Q: The target is a rhodanese domain-containing protein from a viral metagenome: MGNIHGNSKVNFEYMQTCIEYPNSQIIINVLENDLQHCLLYTTIHAKEEEEVINKYIKTDKTKLIVIYGKNCCDEKVIKKHKQLTTYGFKNIKIYFGGLFEWLCLQDIYGKEQFKTFGDEVDILKYK

The starting minibinder is: MSKFEKIKEEIKKDDPKEQKNLLKQLDNLEDTLKRQLDKDPKEIRKKPESVIKLFDKIQKIFGK

Modelled complex:
Amino acid sequence: MGNIHGNSKVNFEYMQTCIEYPNSQIIINVLENDLQHCLLYTTIHAKEEEEVINKYIKTDKTKLIVIYGKNCCDEKVIKKHKQLTTYGFKNIKIYFGGLFEWLCLQDIYGKEQFKTFGDEVDILKYK
Amino acid sequence: MSKFEKIKEEIKKDDPKEQKNLLKQLDNLEDTLKRQLDKDPKEIRKKPESVIKLFDKIQKIFGK
């Protein structure tokens, strides 16, 4: 795709592994507050993010943090990545395809393979 | 994959500037599905109704 520095970028298979081993990382989202009703399974709700991040700033900056946004063009993911880097976190990944890709894949392969908290049938909300 | 190409051409005809983000998202989705097909070429073909439903949703975004 043209991102030659994609070592922080992960695909949907990486996210499936994260969901199978939920204690190995923190998954956070940059969706708007009114779009918190459908999240990749194990994602921390946005209202809880500050408390969780502040805990790991104090205890373990090597904890894996995975960030995603509404789609592959969501610039708020880049801003969050920079913010967490400034706080000293060492292991930050971005799920590039975002919730739009995840829900498209969920339509193809099913919710068991592409788990979410909650449901949303209107993928246009995430374009 | 020809269905993705048809959708992309319809986006360009109707309003390519305002659909720029949707084109990028469709390109990303197409790349994802191609990588999956390279790993297991029969997996996508075994779920044709789900793929048809997804294409129909995408087509409604762009064609209606």
């Amino acid at each position: 795709m043209g991102n030659i520095h994609g070592n922080s970028k992960v695909n949907f298979e990486y996210m499936q592994t994260c969901i199978e081993y939920p204690n190995s990382q923190i998954i956070i989202n940059v969706l708007e507050n009114d779009l918190q009703h459908c999240l990749l399974y194990t994602t921390i709700h946005a209202k809880e993010e500050e408390e969780v991040i502040n805990k790991y700033i104090k205890t373990d900056k090597t904890k894996l943090i995975v960030i995603y946004g509404k789609n592959c063009c969501d610039e708020k993911v880049i801003k969050k990545h920079k913010q967490l880097t400034t706080y000293g976190f060492k292991n930050i990944k971005i799920y590039f395809g975002g919730l739009f890709e995840w829900l498209c894949l969920q339509d193809i392969y099913g919710k068991e393979q592409f788990k979410t908290f909650g449901d949303e049938v209107d993928i246009l909300k995430y374009k | 994959m020809s269905k993705f190409e048809k959708i992309k051409e319809e986006i360009k005809k109707d309003d390519p500037k305002e659909q720029k983000n949707l084109l990028k998202q469709l390109d990303n989705l197409e790349d994802t599905l191609k990588r999956q097909l390279d790993k297991d070429p029969k997996e996508i073909r075994k779920k044709p109704e789900s793929v048809i439903k997804l294409f129909d949703k995408i087509q409604k975004i762009f064609g209606k």

All structures and binding effects here are computed predictions, not experimental results.

The first trial is L33H+I61M. Binder Leu33 rests against target Ile108, and binder Ile61 grazes target Leu124. What happens?

A: Computed binding goes down, so the starting design remains the parent sequence, the one each trial builds on. No reliable pose emerges. Polar histidine may suit the hydrophobic Ile108 poorly, but neither mutation is tested alone.

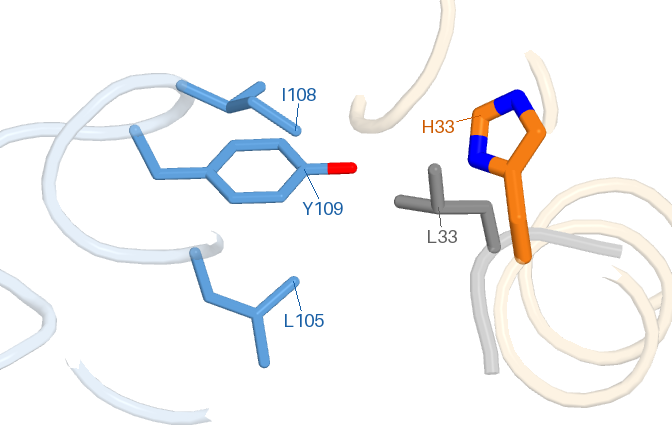
L33H overlaid on the earlier pose, with the old side chain gray, the new one orange, and target Leu105, Ile108 and Tyr109 blue. In every panel, a dashed line is a polar contact in that particular model; only those that persist from model to model count as bonds in the text.

Q: What about E9D+I61E? Binder Glu9 has no lasting target contact, and Ile61 only brushes target Leu124.

A: The modelled interface improves greatly, and both mutations enter the parent sequence. Neither new residue holds the target, but binder helix 1 engages: Lys3 forms a salt bridge with target Asp107, and Phe4 meets target Cys104. Helix 3 loses some packing. The effect seems indirect, and the contacts don't reveal its cause.

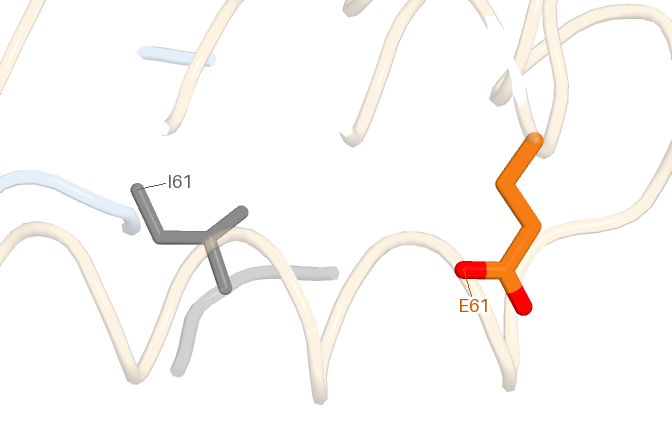
I61E, with the old binder overlaid on the new pose and no target residue close enough to draw.

Q: In K3M+F4P+N21D, Lys3 touches target Asp107 and Val121, Phe4 covers target Cys104, Asp107 and Ile108, and Asn21 skims target Cys73. The result?

A: This is predicted to destabilize the complex severely, leaving no dependable pose. Methionine cannot keep the salt bridge, and proline removes an aromatic ring and may distort helix 1.

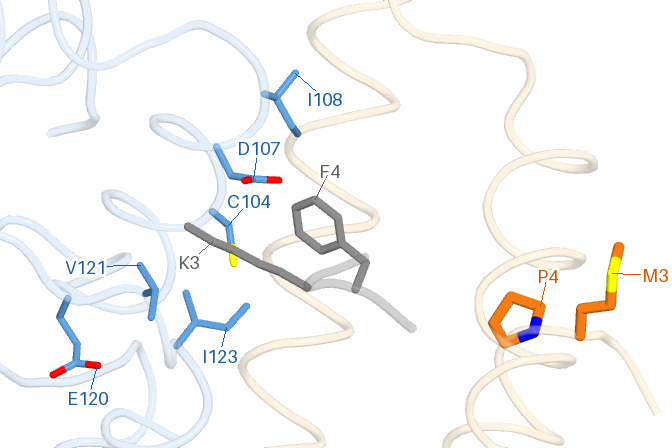
K3M+F4P overlaid on the earlier pose, near target Cys104, Asp107, Ile108 and Val121.

Q: T32I changes a helix 2 threonine that touches target Phe12 and Leu105 and hydrogen-bonds to Glu101. How does it fare?

A: Computed binding goes up sharply, and T32I joins the parent sequence. Isoleucine gives up the hydrogen bond but lies against all three residues. A larger nonpolar side chain probably fits the greasy surface of Phe12 and Leu105 better.

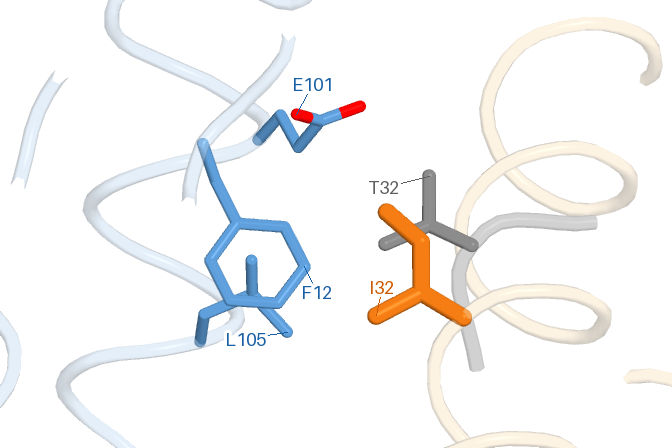
T32I beside target Phe12, Glu101 and Leu105.

Q: And N28E, where the asparagine lightly touches target Cys72 and Glu101?

A: It is expected to hurt badly. Glu28 only grazes Cys72, and binder Leu29 loses contact with Glu101. Repulsion between the two glutamates is a likely reason.

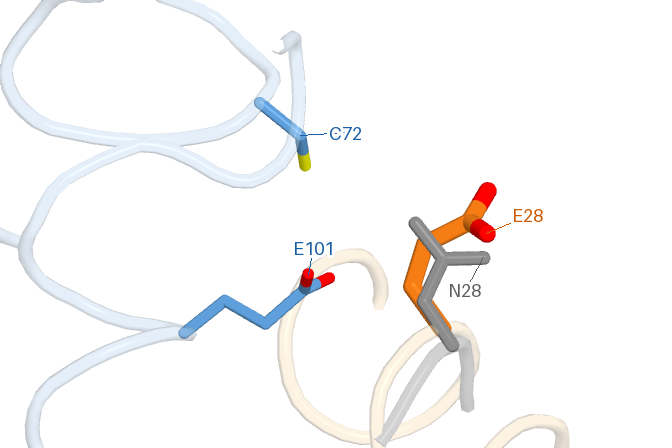
N28E with target Cys72 and Glu101.

Q: What does F4N do, replacing the ring that lies on target Cys104, Asp107 and Ile108?

A: It is predicted to weaken binding greatly. Asn4 makes no lasting contact, the pose shifts, and binder Lys3 and Glu10 lose packing. The ring appears to anchor helix 1.

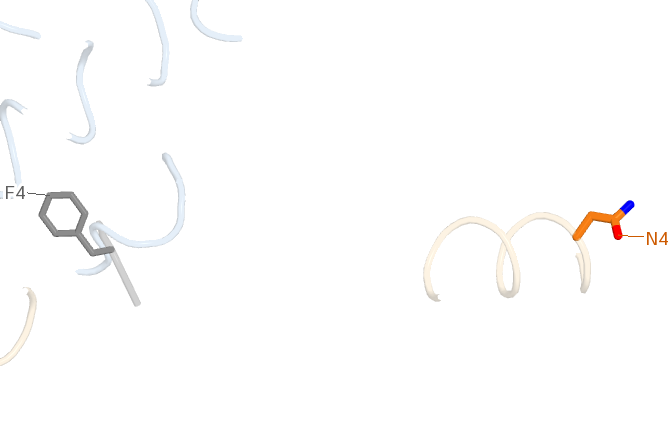
F4N, with the old binder overlaid on the new pose and no target residue within drawing range.

Q: F4Q+K60R changes that same ring, plus a lysine with no regular target partner. What follows?

A: The modelled interface deteriorates severely. Neither new residue engages, and the same helix 1 packing disappears. A longer amide apparently cannot replace the broad hydrophobic face either.

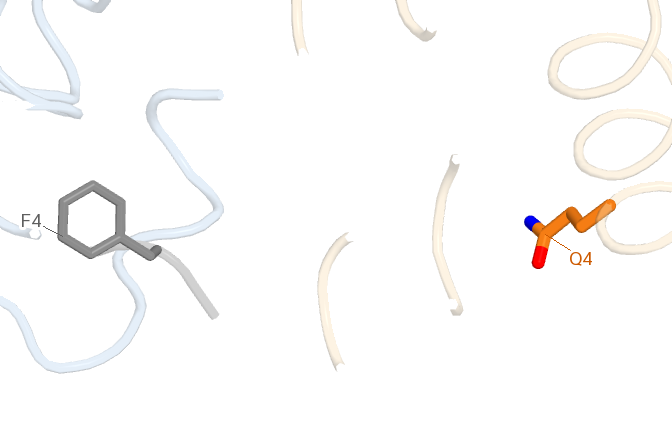
F4Q, with the old binder overlaid on the new pose and no target residue near enough to show.

Q: Next is K3D+I32V. Lys3 pairs with target Asp107, while Ile32 contacts target Phe12, Glu101 and Leu105.

A: Computed binding drops steeply. Asp3 disengages, binder Phe4 loses its packing, and Val32 no longer reaches Glu101. Repulsion from Asp107 and valine's smaller size could both contribute.

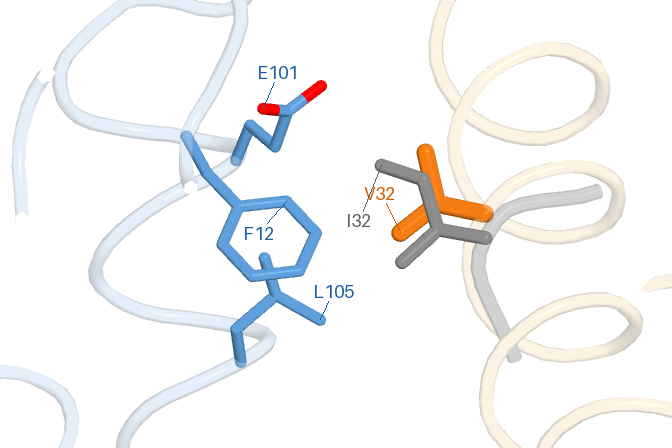
I32V against target Phe12, Glu101 and Leu105.

Q: How about K6M+N21R+L33I? Lys6 brushes target Leu124, Asn21 meets target Cys73, and Leu33 spans target Ile108 and Tyr109.

A: The combination is expected to hurt. Met6 and Arg21 keep the old contacts, but Ile33 loses Tyr109. Leucine's shape may fit better, though the trial doesn't isolate it.

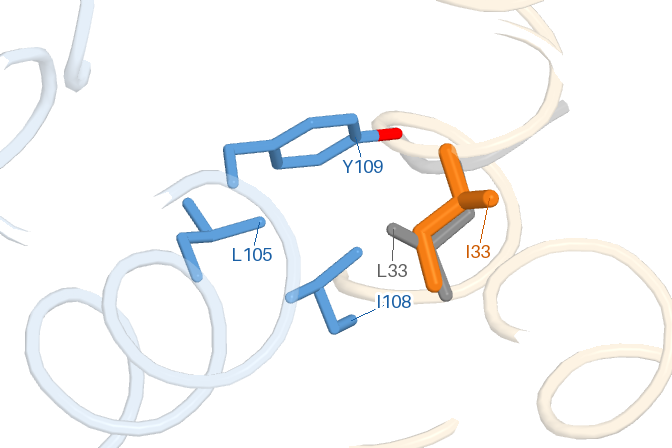
L33I near target Leu105, Ile108 and Tyr109.

Q: In Q36R+P48F, Gln36 lies against target Tyr109, and Pro48 against target Ile108 and Tyr109. What is predicted?

A: The pair is predicted to destabilize the complex. Yet binder Arg36 and Asp40 gain hydrogen bonds to Tyr109, and Phe48 keeps proline's partners. The contacts don't explain the loss.

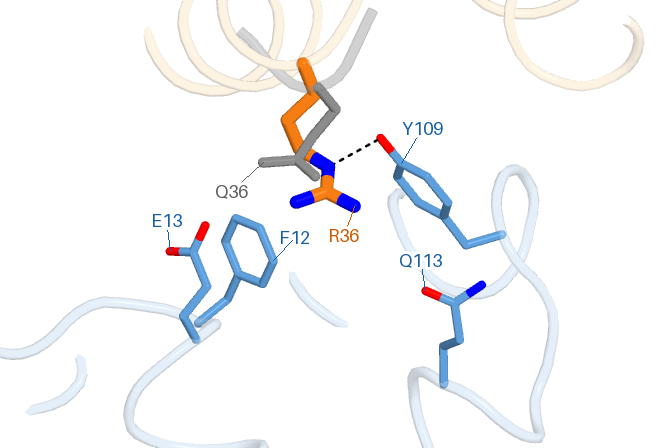
Q36R with target Phe12, Glu13, Tyr109 and Gln113.

Q: E10R+Q36R changes that glutamine again, along with a glutamate that touches target Leu124 and forms a salt bridge with Lys127. What happens?

A: Computed binding falls a long way, and the binder cannot be placed reliably. Arg10 would put a positive charge beside Lys127, plausibly turning attraction into repulsion.

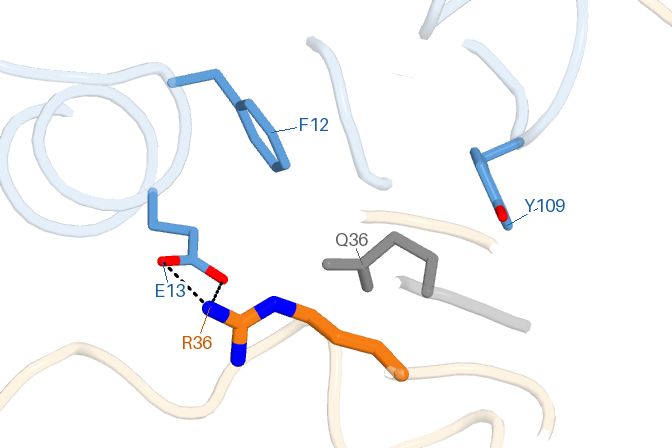
Q36R near target Phe12, Glu13 and Tyr109.

Q: And D14V+L29F+I32M? Asp14 pairs with target Lys127, Leu29 sits on target Glu101, Cys104 and Leu105, and Ile32 covers the adjoining patch.

A: Together they are predicted to weaken binding drastically. No trustworthy pose results. The salt bridge cannot survive, and the bulkier or longer side chains may crowd the centre of the interface.

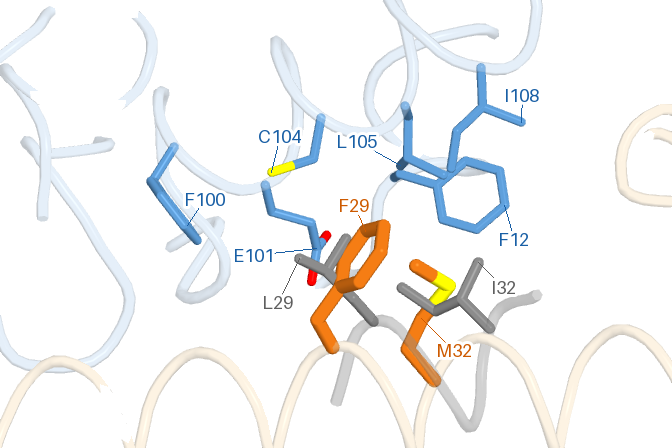
L29F+I32M among target Phe12, Phe100, Glu101, Cys104, Leu105 and Ile108.

Q: What about K8R+Q36R+P48A? Lys8 has no persistent contact, Gln36 touches target Tyr109, and Pro48 touches target Ile108 and Tyr109.

A: This is predicted to stabilize the complex, and all three pass into the parent sequence. Arg36 lies against target Phe12 and Tyr109 and hydrogen-bonds to Tyr109 and Gln113. Binder Asp40 also bonds to Tyr109, while Arg8 and Ala48 stay unengaged. Since Q36R also appears in losing combinations, context seems to matter: a small residue at 48 may let the arginine settle.

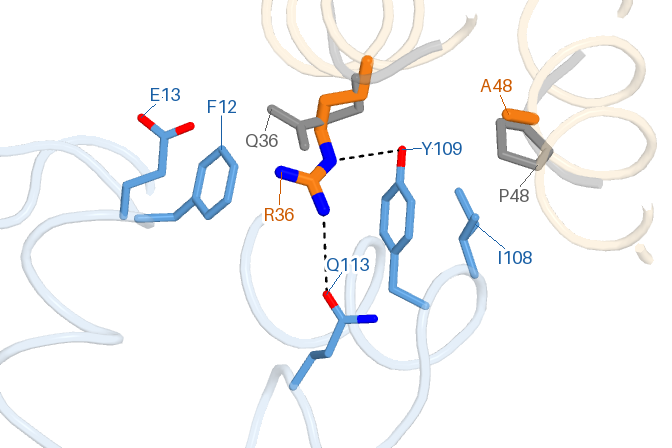
Q36R+P48A with target Phe12, Glu13, Ile108, Tyr109 and Gln113.

Q: In I7Y+D14W+K24Y, Ile7 skims target Phe100, Ile123 and Leu124, Asp14 pairs with target Lys127, and Lys24 meets target Cys72. The outcome?

A: Computed binding is about unchanged, so the parent sequence stays. Tyr7 and Trp14 reach target Leu124, and Tyr24 adds target Phe96, but the salt bridges from binder positions 3 and 14 vanish. Gains and losses may cancel.

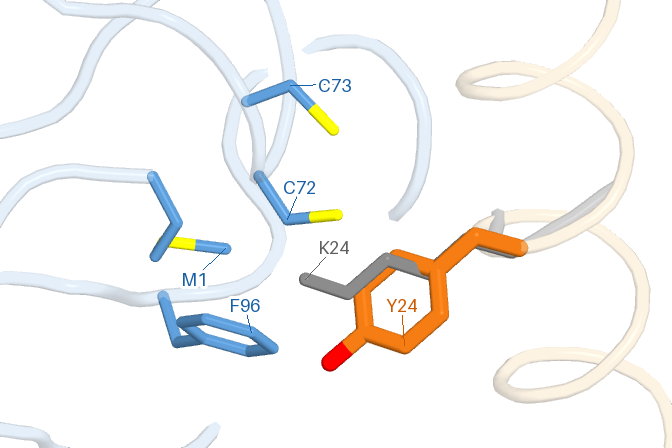
K24Y beside target Met1, Cys72, Cys73 and Phe96.

Q: How does Q25Y+I32V+R35Q do? Gln25 touches target Asn71, Cys72 and Phe100, hydrogen-bonding to the Cys72 backbone. Ile32 holds its usual patch, and Arg35 grazes target Phe12 and Glu13.

A: The modelled interface deteriorates greatly. Tyr25 spreads further and bonds to Asn71 but loses the backbone bond. Val32 keeps only Phe12, Gln35 disengages, and binder Leu29 loses packing. Tyrosine may wedge helix 2 away while valine underfills its site.

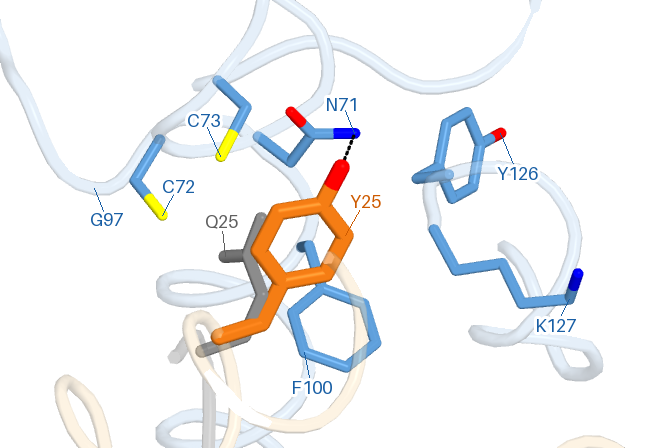
Q25Y among target Asn71, Cys72, Cys73, Phe100 and Lys127.

Q: What of K60R alone, at a helix 3 lysine without a lasting target contact?

A: It is expected to make little difference and isn't kept. Arginine likewise stays unengaged, which points to F4Q as the cause of the earlier paired loss.

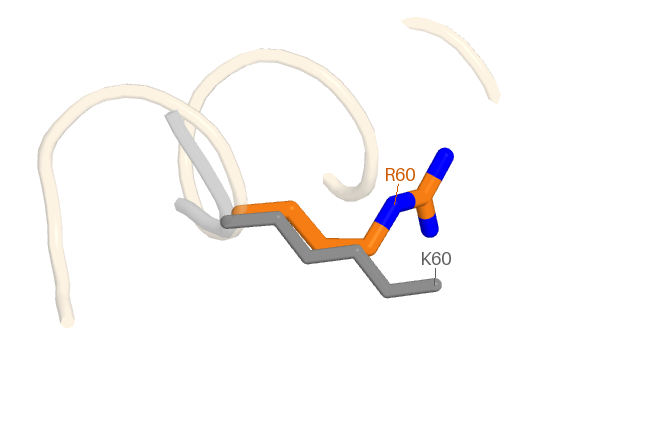
K60R, with no target residue close enough to draw.

Q: And I32T, putting threonine back where isoleucine contacts target Phe12, Glu101 and Leu105?

A: The reversal is predicted to weaken binding, so isoleucine stays. Binder Thr32 and Asn28 both hydrogen-bond to Glu101, but binder Leu29 loses target Phe100 and Glu101. Nonpolar packing again seems worth more here than hydrogen bonds.

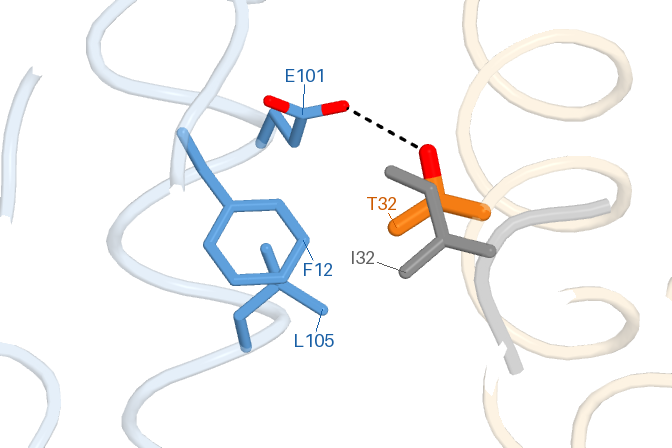
I32T with target Phe12, Glu101 and Leu105.

Q: Which design comes out best overall?

A: The one carrying K8R+E9D+T32I+Q36R+P48A+I61E, with a confidently modelled interface and far better predicted binding than the start: MSKFEKIRDEIKKDDPKEQKNLLKQLDNLEDILKRRLDKDPKEIRKKAESVIKLFDKIQKEFGK

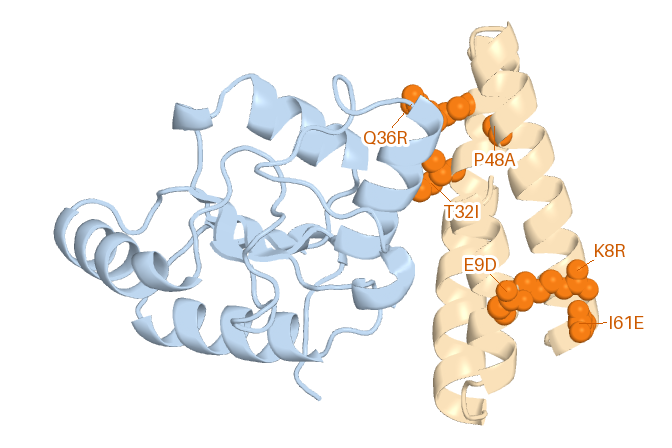
The final complex, with the target pale blue, the binder pale orange, and side chains that differ from the start as orange spheres.

Q: What does this target want from a binder?

A: The predictions favor a hydrophobic centre on binder helix 2, with Leu29, Ile32 and Leu33 covering the target's Phe12 and its helix from Phe100 to Tyr109. They also favor aromatic Phe4 against target Cys104 and Ile108.

Around that centre they favor matched polar groups: Gln25 bonding to the target's Cys72 backbone, positive Lys3 and Lys47 at target Asp107, and acidic Glu10 and Asp14 at target Lys127. Arg36, reaching target Tyr109 and Gln113, is favored only alongside binder Ala48 and Arg8.

They argue against amides at binder position 4, glutamate at 28 and threonine at 32. Less certainly, because those mutations come in combinations, they disfavor charge reversals at 3 and 10, large rings at 25 and 29, and valine at 32.